The target is a putative transcriptional regulator from Sphaerotilaceae.

Target sequence: MIQCHVGRLMARDGLRVADVARATGLNRSTVTALARGRATRIELPHVEALCGLLGCTVGDLFEYIADGQQPVLTRSEGERHP

Starting antibody Fv, with heavy chain (HC) and light chain (LC) each numbered sequentially: VH: QVQLQESGPGLVKPSETLSLTCTVSGFNLDILRIHWVRQAPGKGLEWLGVIWGDGRTNYNTPFTSRLTISVDTSKNQFSLKLSSVTAADTAVYYCARLQASSFDHWGQGTLVTVSS VL: EIVLTQSPDFQSVTPKEKVTITCRASQSVRALLHWYQQKPDQSPKLLIKHASTLESGIPSRFSGSGSGTDFTLTINSLEAEDAATYYCQQSYSMPPTFGQGTKLEIK

All structures and binding effects described here are computed predictions, and none has been measured.

## Mutant 1

HC Val50Tyr and LC Ser91Thr are applied to the starting design, which serves as the first reference. HC Val50, in CDR-H2, has no consistent target contact, and LC Ser91, in CDR-L3, only grazes target Gly52. The pair is expected to hurt binding severely and is dropped. The mutant cannot be placed reliably on the target. Larger side chains may disturb the packing beneath the loops, but the two effects cannot be separated.

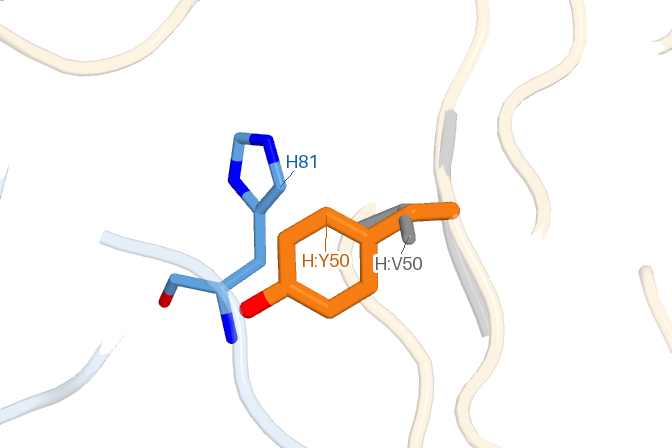
HC Val50Tyr near target His81, overlaid on the reference pose, with the old side chain gray, the new one orange and target residues blue. Here and below, any dashes link polar atoms that lie close in one sampled model; a bond that most other predictions lack is treated as absent in the text.

## Mutant 2

LC Arg30Phe replaces a CDR-L1 arginine that rests against target Thr24 and hydrogen-bonds to its backbone. This edit is expected to hurt, so arginine stays. No dependable binding geometry emerges. Phenylalanine offers packing surface but no side-chain donor, making the loss of that hydrogen bond a plausible cause.

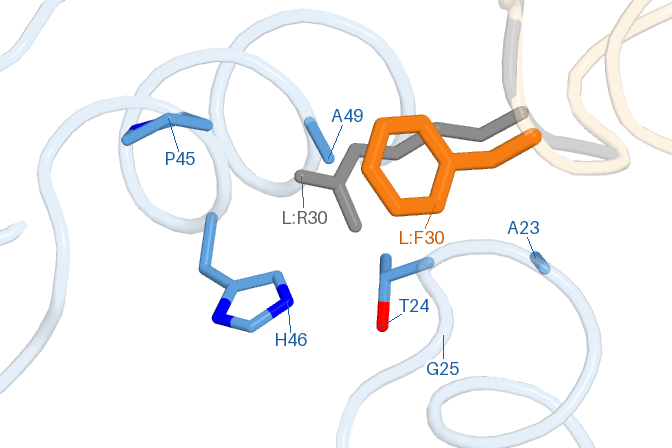
LC Arg30Phe with target Ala23, Thr24 and His46.

## Mutant 3

HC Leu32Val in CDR-H1 is combined with HC Gly53Ala in CDR-H2. Neither original residue keeps in contact with the target. Together the edits are expected to hurt greatly, and the reference stands. The resulting pose is uncertain, and direct contacts do not explain the loss. Either edit might alter the shape of its loop.

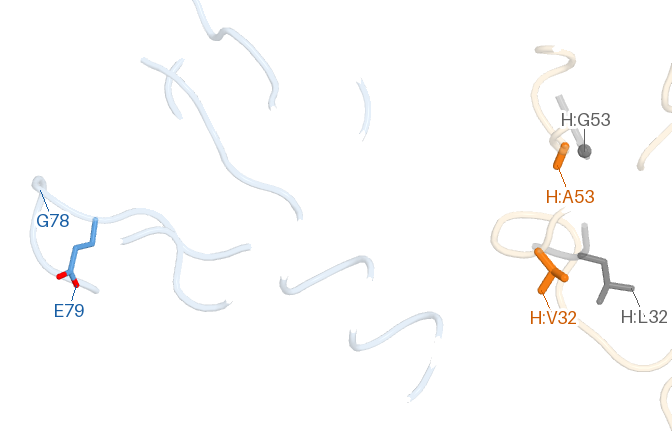
HC Leu32Val and HC Gly53Ala with target Gly78 and Glu79.

## Mutant 4

LC Met94Phe changes a CDR-L3 residue with no persistent target contact. Predicted binding is essentially unchanged, and methionine is retained. Phenylalanine finds no steady partner either, which suggests that both hydrophobic side chains fit here without contributing to the interface.

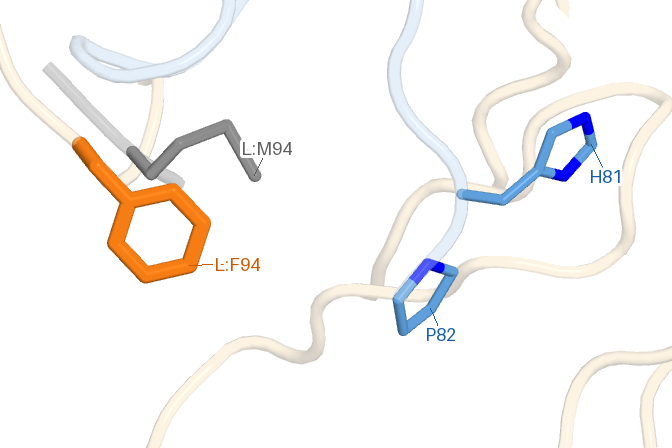
LC Met94Phe with target His81 and Pro82.

## Mutant 5

HC Arg33Tyr removes a CDR-H1 arginine that forms a salt bridge with target Asp13 and a hydrogen bond to the backbone of target Leu54, while lying near the like charge of target Arg12. The exchange is expected to hurt and is not kept. Tyrosine's contacts cannot be assigned with confidence. Arginine's polar interactions probably outweigh any repulsion from target Arg12.

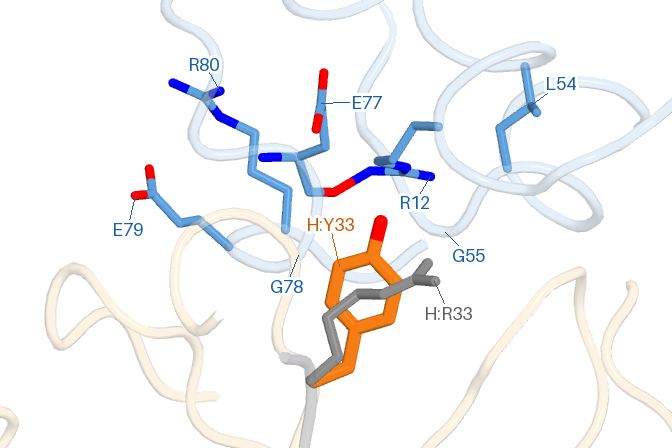
HC Arg33Tyr overlaid on the reference pose, with target residues including Arg12, Leu54 and Gly55.

## Mutant 6

HC Asp30Glu lengthens an acidic CDR-H1 side chain that only brushes target Ser76, Glu77 and Glu79. Glutamate is expected to hurt, leaving the reference as it is. The complex has no well-defined arrangement. One possibility is that the longer side chain brings its negative charge closer to the target's glutamates.

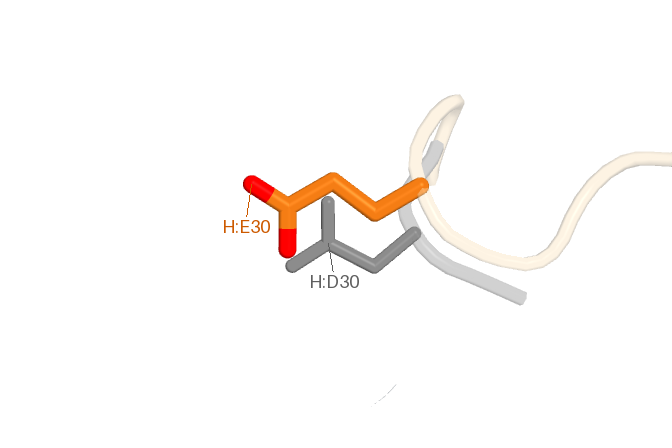
HC Asp30Glu, with no target residue near enough to be drawn.

## Mutant 7

LC Tyr92Arg alters a CDR-L3 tyrosine that lies against Glu48 and Ala49 on a target helix and hydrogen-bonds to that glutamate. The edit is expected to hurt badly and is set aside. No trustworthy pose is obtained. Although arginine could in principle pair with glutamate, this site appears to prefer a flat ring that packs on the helix while positioning a hydroxyl group.

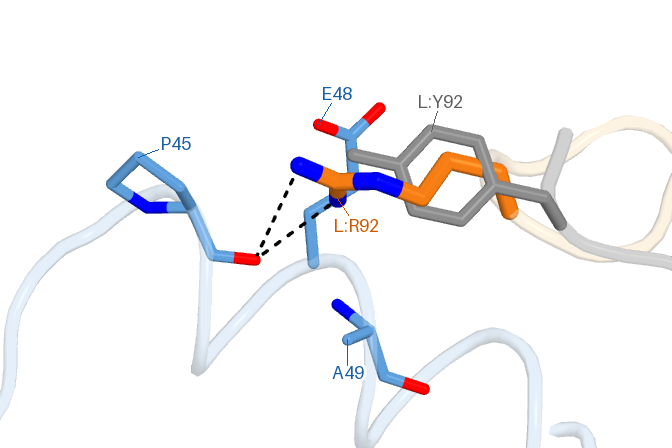
LC Tyr92Arg with target Pro45, Glu48 and Ala49.

## Mutant 8

HC Ile31Asp puts an acid in place of a hydrophobic CDR-H1 residue that leans on target Ser76. It is expected to help substantially, and this mutant becomes the reference. The aspartate sits against target Arg12. No salt bridge is assigned, but a negative charge plausibly suits a spot where target Arg12 and HC Arg33 bring positive charges together.

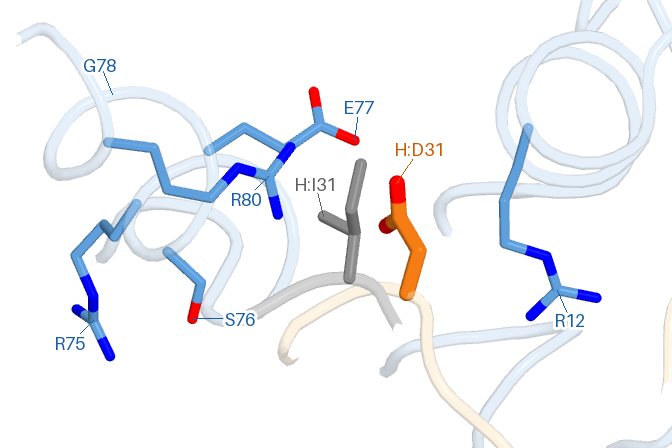
HC Ile31Asp with target residues including Arg12, Arg75, Ser76 and Arg80.

## Mutant 9

HC Gln99Tyr changes a CDR-H3 glutamine that, in the current reference, rests against target Asp13. Tyrosine is expected to help and is carried forward alongside HC Asp31. It preserves the packing and hydrogen-bonds to the backbone of target Asp13 and Gly14. The longer, more rigid side chain may meet this stretch of backbone better than glutamine does.

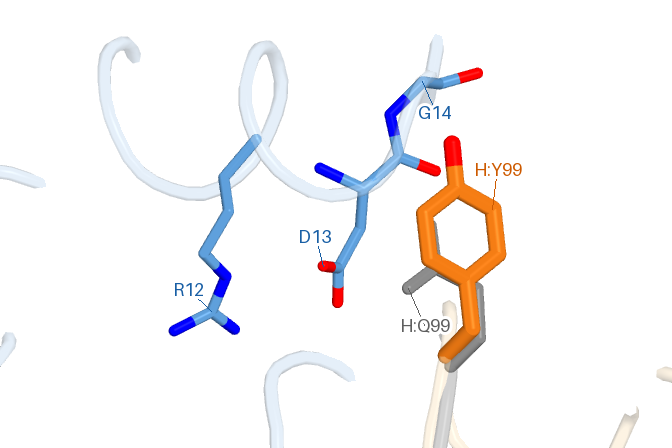
HC Gln99Tyr with target Arg12, Asp13 and Gly14.

## Mutant 10

HC Arg56His replaces the CDR-H2 partner in a salt bridge with target Asp60. The change is expected to hurt considerably, so arginine remains. Histidine makes no lasting contact with the target. Being shorter and mostly neutral, it probably lacks both the reach and the charge to sustain the ion pair.

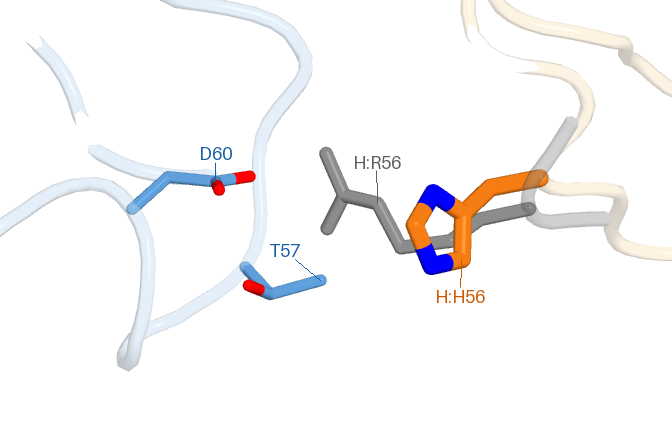
HC Arg56His with target Thr57 and Asp60.

## Mutant 11

HC Asp30Lys is paired with HC Ser101Gly. The aspartate skims target Ser76 and Glu77, while the CDR-H3 serine packs against target Leu53 and shares a backbone-to-backbone hydrogen bond with it. The combination is expected to help, and both edits enter the reference.

HC Lys30 lies against target Glu77, and HC Gly101 keeps the backbone bond while giving up the packing. Elsewhere, HC Arg33 gains contact with target Gly55, and LC Leu32 with target Ala23. Removing an acid near target Glu77 may ease repulsion, and glycine may allow closer seating, but this mutant alone cannot apportion the benefit.

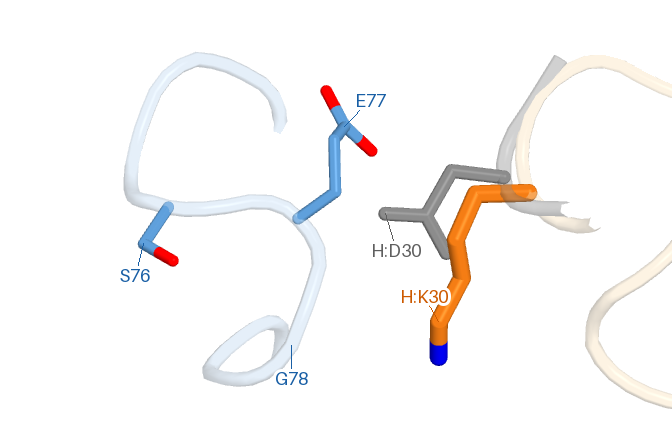
HC Asp30Lys with target Ser76, Glu77 and Gly78.

## Mutant 12

HC Tyr99Asn shortens the residue that lies on target Asp13 and hydrogen-bonds to the backbone there and at target Gly14. Asparagine is expected to hurt and is not adopted. It scarcely reaches target Asp13. HC Arg33 also loses its packing with target Arg12, HC Trp52 its packing with target Thr57, and HC Ala100 its backbone hydrogen bond to target Asp13. Since tyrosine outperforms both amides, its reach and bulk may steady the surrounding interface.

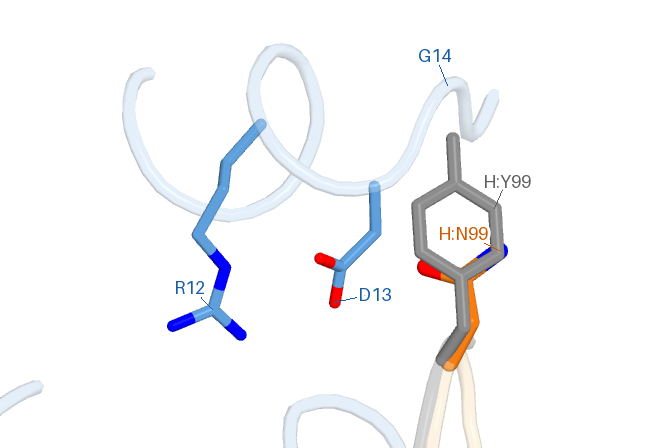
HC Tyr99Asn with target Arg12, Asp13 and Gly14.

## Mutant 13

HC Arg33Phe replaces the arginine that now packs against target Arg12 and Gly55 while still bonding to target Asp13 and the Leu54 backbone. This is expected to hurt severely, and the reference is unchanged. Phenylalanine retains only the packing with target Arg12. HC Arg56 gains contact with target Thr57, but HC Asp54 comes near the like charge of target Asp60. Both aromatic replacements fall short, suggesting that the position depends on arginine's charge and hydrogen bonding more than on bulk.

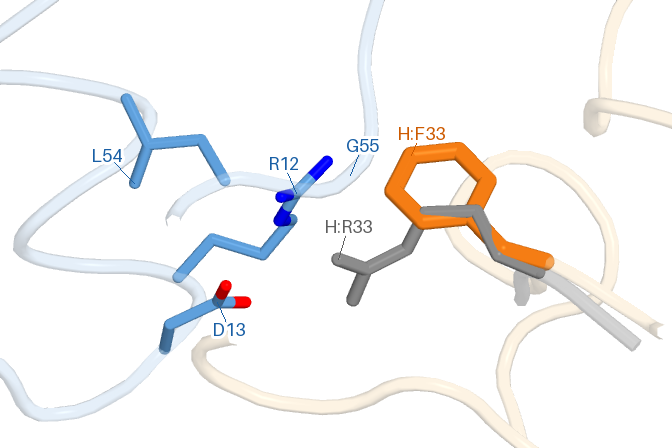
HC Arg33Phe with target Arg12, Asp13, Leu54 and Gly55.

## Mutant 14

HC Gly101Ala adds a methyl group to a residue whose backbone hydrogen-bonds to that of target Leu53. The addition is expected to hurt, so glycine stays. Alanine keeps the bond and packs against target Leu53, and LC Leu32 picks up target Gly52. However, packing is lost between HC Arg33 and target Gly55 and between HC Trp52 and target Thr57, as is a hydrogen bond from LC Arg30 to target His46. The methyl group seems to gain local contact at the expense of the wider fit.

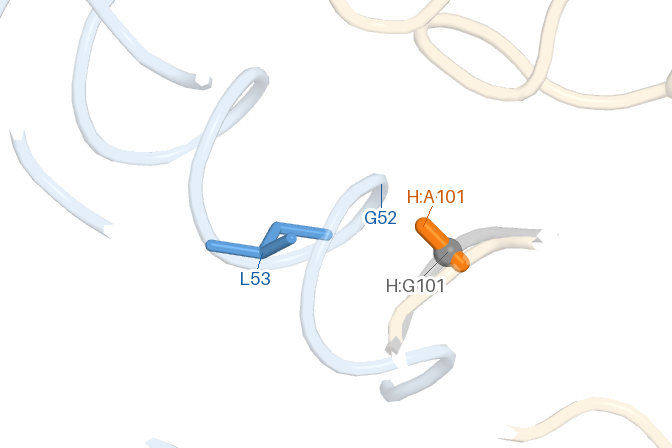
HC Gly101Ala with target Gly52 and Leu53.

## Mutant 15

HC Gly101Met places a long side chain at the same backbone contact with target Leu53. Methionine is expected to hurt greatly and is discarded. Its contacts are unknown because the modelled pose is unreliable. A heavier penalty than alanine's is consistent with there being little room where the two backbones meet.

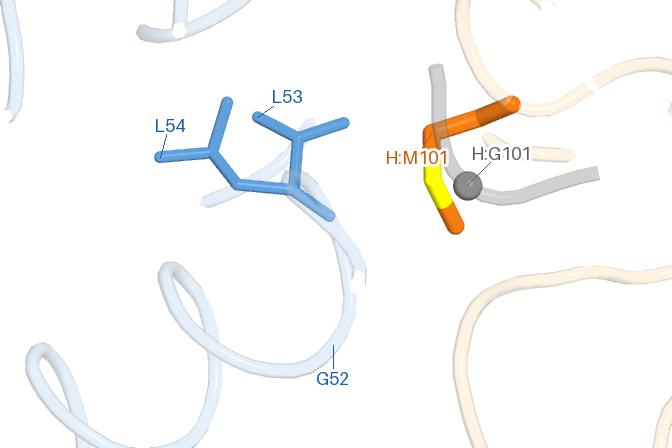
HC Gly101Met with target Gly52, Leu53 and Leu54.

## Mutant 16

HC Lys30Thr and HC Gly101Ser change the lysine resting on target Glu77 and the glycine bonded to target Leu53. Jointly they are expected to hurt, and neither is kept. Threonine has no regular target contact, whereas serine holds the backbone bond and packs against target Leu53. The packing of HC Arg33 on target Gly55 and of HC Trp52 on target Thr57 disappears, as it does with HC Ala101. This resemblance points toward serine as a cause, although threonine may contribute.

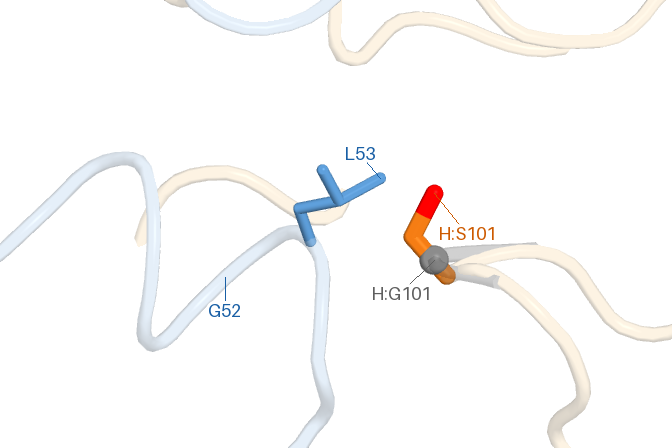
HC Gly101Ser with target Gly52 and Leu53.

## Mutant 17

HC Lys30Val changes only the lysine that lies against target Glu77. The edit is expected neither to help nor to hurt appreciably, and the reference keeps lysine. Valine makes no sustained target contact, so lysine's charge and packing appear dispensable. Given the result with glutamate, avoiding a negative charge here may matter more than supplying a positive one.

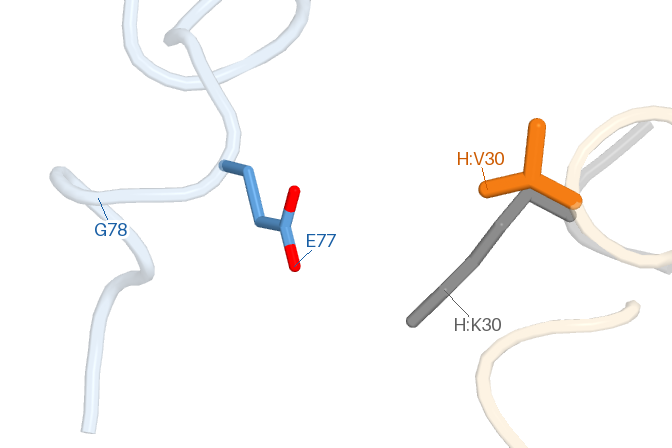
HC Lys30Val with target Glu77 and Gly78.

## The resulting design

The best design overall is mutant 11, which carries HC Asp30Lys, Ile31Asp, Gln99Tyr and Ser101Gly with an unchanged LC. It is predicted to bind far better than the starting design, and its interface is modelled with confidence.

Final sequence: VH: QVQLQESGPGLVKPSETLSLTCTVSGFNLKDLRIHWVRQAPGKGLEWLGVIWGDGRTNYNTPFTSRLTISVDTSKNQFSLKLSSVTAADTAVYYCARLYAGSFDHWGQGTLVTVSS VL: EIVLTQSPDFQSVTPKEKVTITCRASQSVRALLHWYQQKPDQSPKLLIKHASTLESGIPSRFSGSGSGTDFTLTINSLEAEDAATYYCQQSYSMPPTFGQGTKLEIK

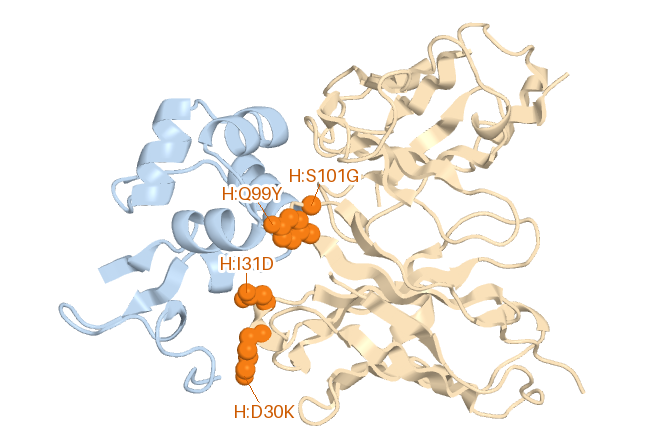
The whole final complex, with the target pale blue, the binder pale orange and side chains that differ from the start as orange spheres.

The predictions favor an HC that matches the target's charges and exposed backbone. Around target Arg12 to Gly14, this means aspartate at HC 31, arginine at HC 33 to pair with target Asp13, and tyrosine at HC 99 for packing and hydrogen bonds. Arginine at HC 56 is favored for its salt bridge with target Asp60. Glycine is preferred at HC 101, where the backbone meets target Leu53. In the LC, the favored residues combine packing with hydrogen bonding: arginine at LC 30 for target Thr24 and His46, and tyrosine at LC 92 for the helix bearing target Pro45, Glu48 and Ala49.

Other modelled contacts are untested by edits. They include HC Trp52 with target Gly55 and Thr57, a salt bridge from HC Asp54 to target Arg80, and LC Leu32 and His50 against target Ala23 and Leu53.

There is some latitude at HC 30, where valine does about as well as lysine, and at LC 94, which accepts methionine or phenylalanine. The predictions argue against trading the interface arginines for rings, replacing LC Tyr92 with arginine, shortening HC Tyr99, placing glutamate at HC 30 or adding a side chain at HC 101. They also counsel care at loop positions with little target contact, where paired edits can still be costly.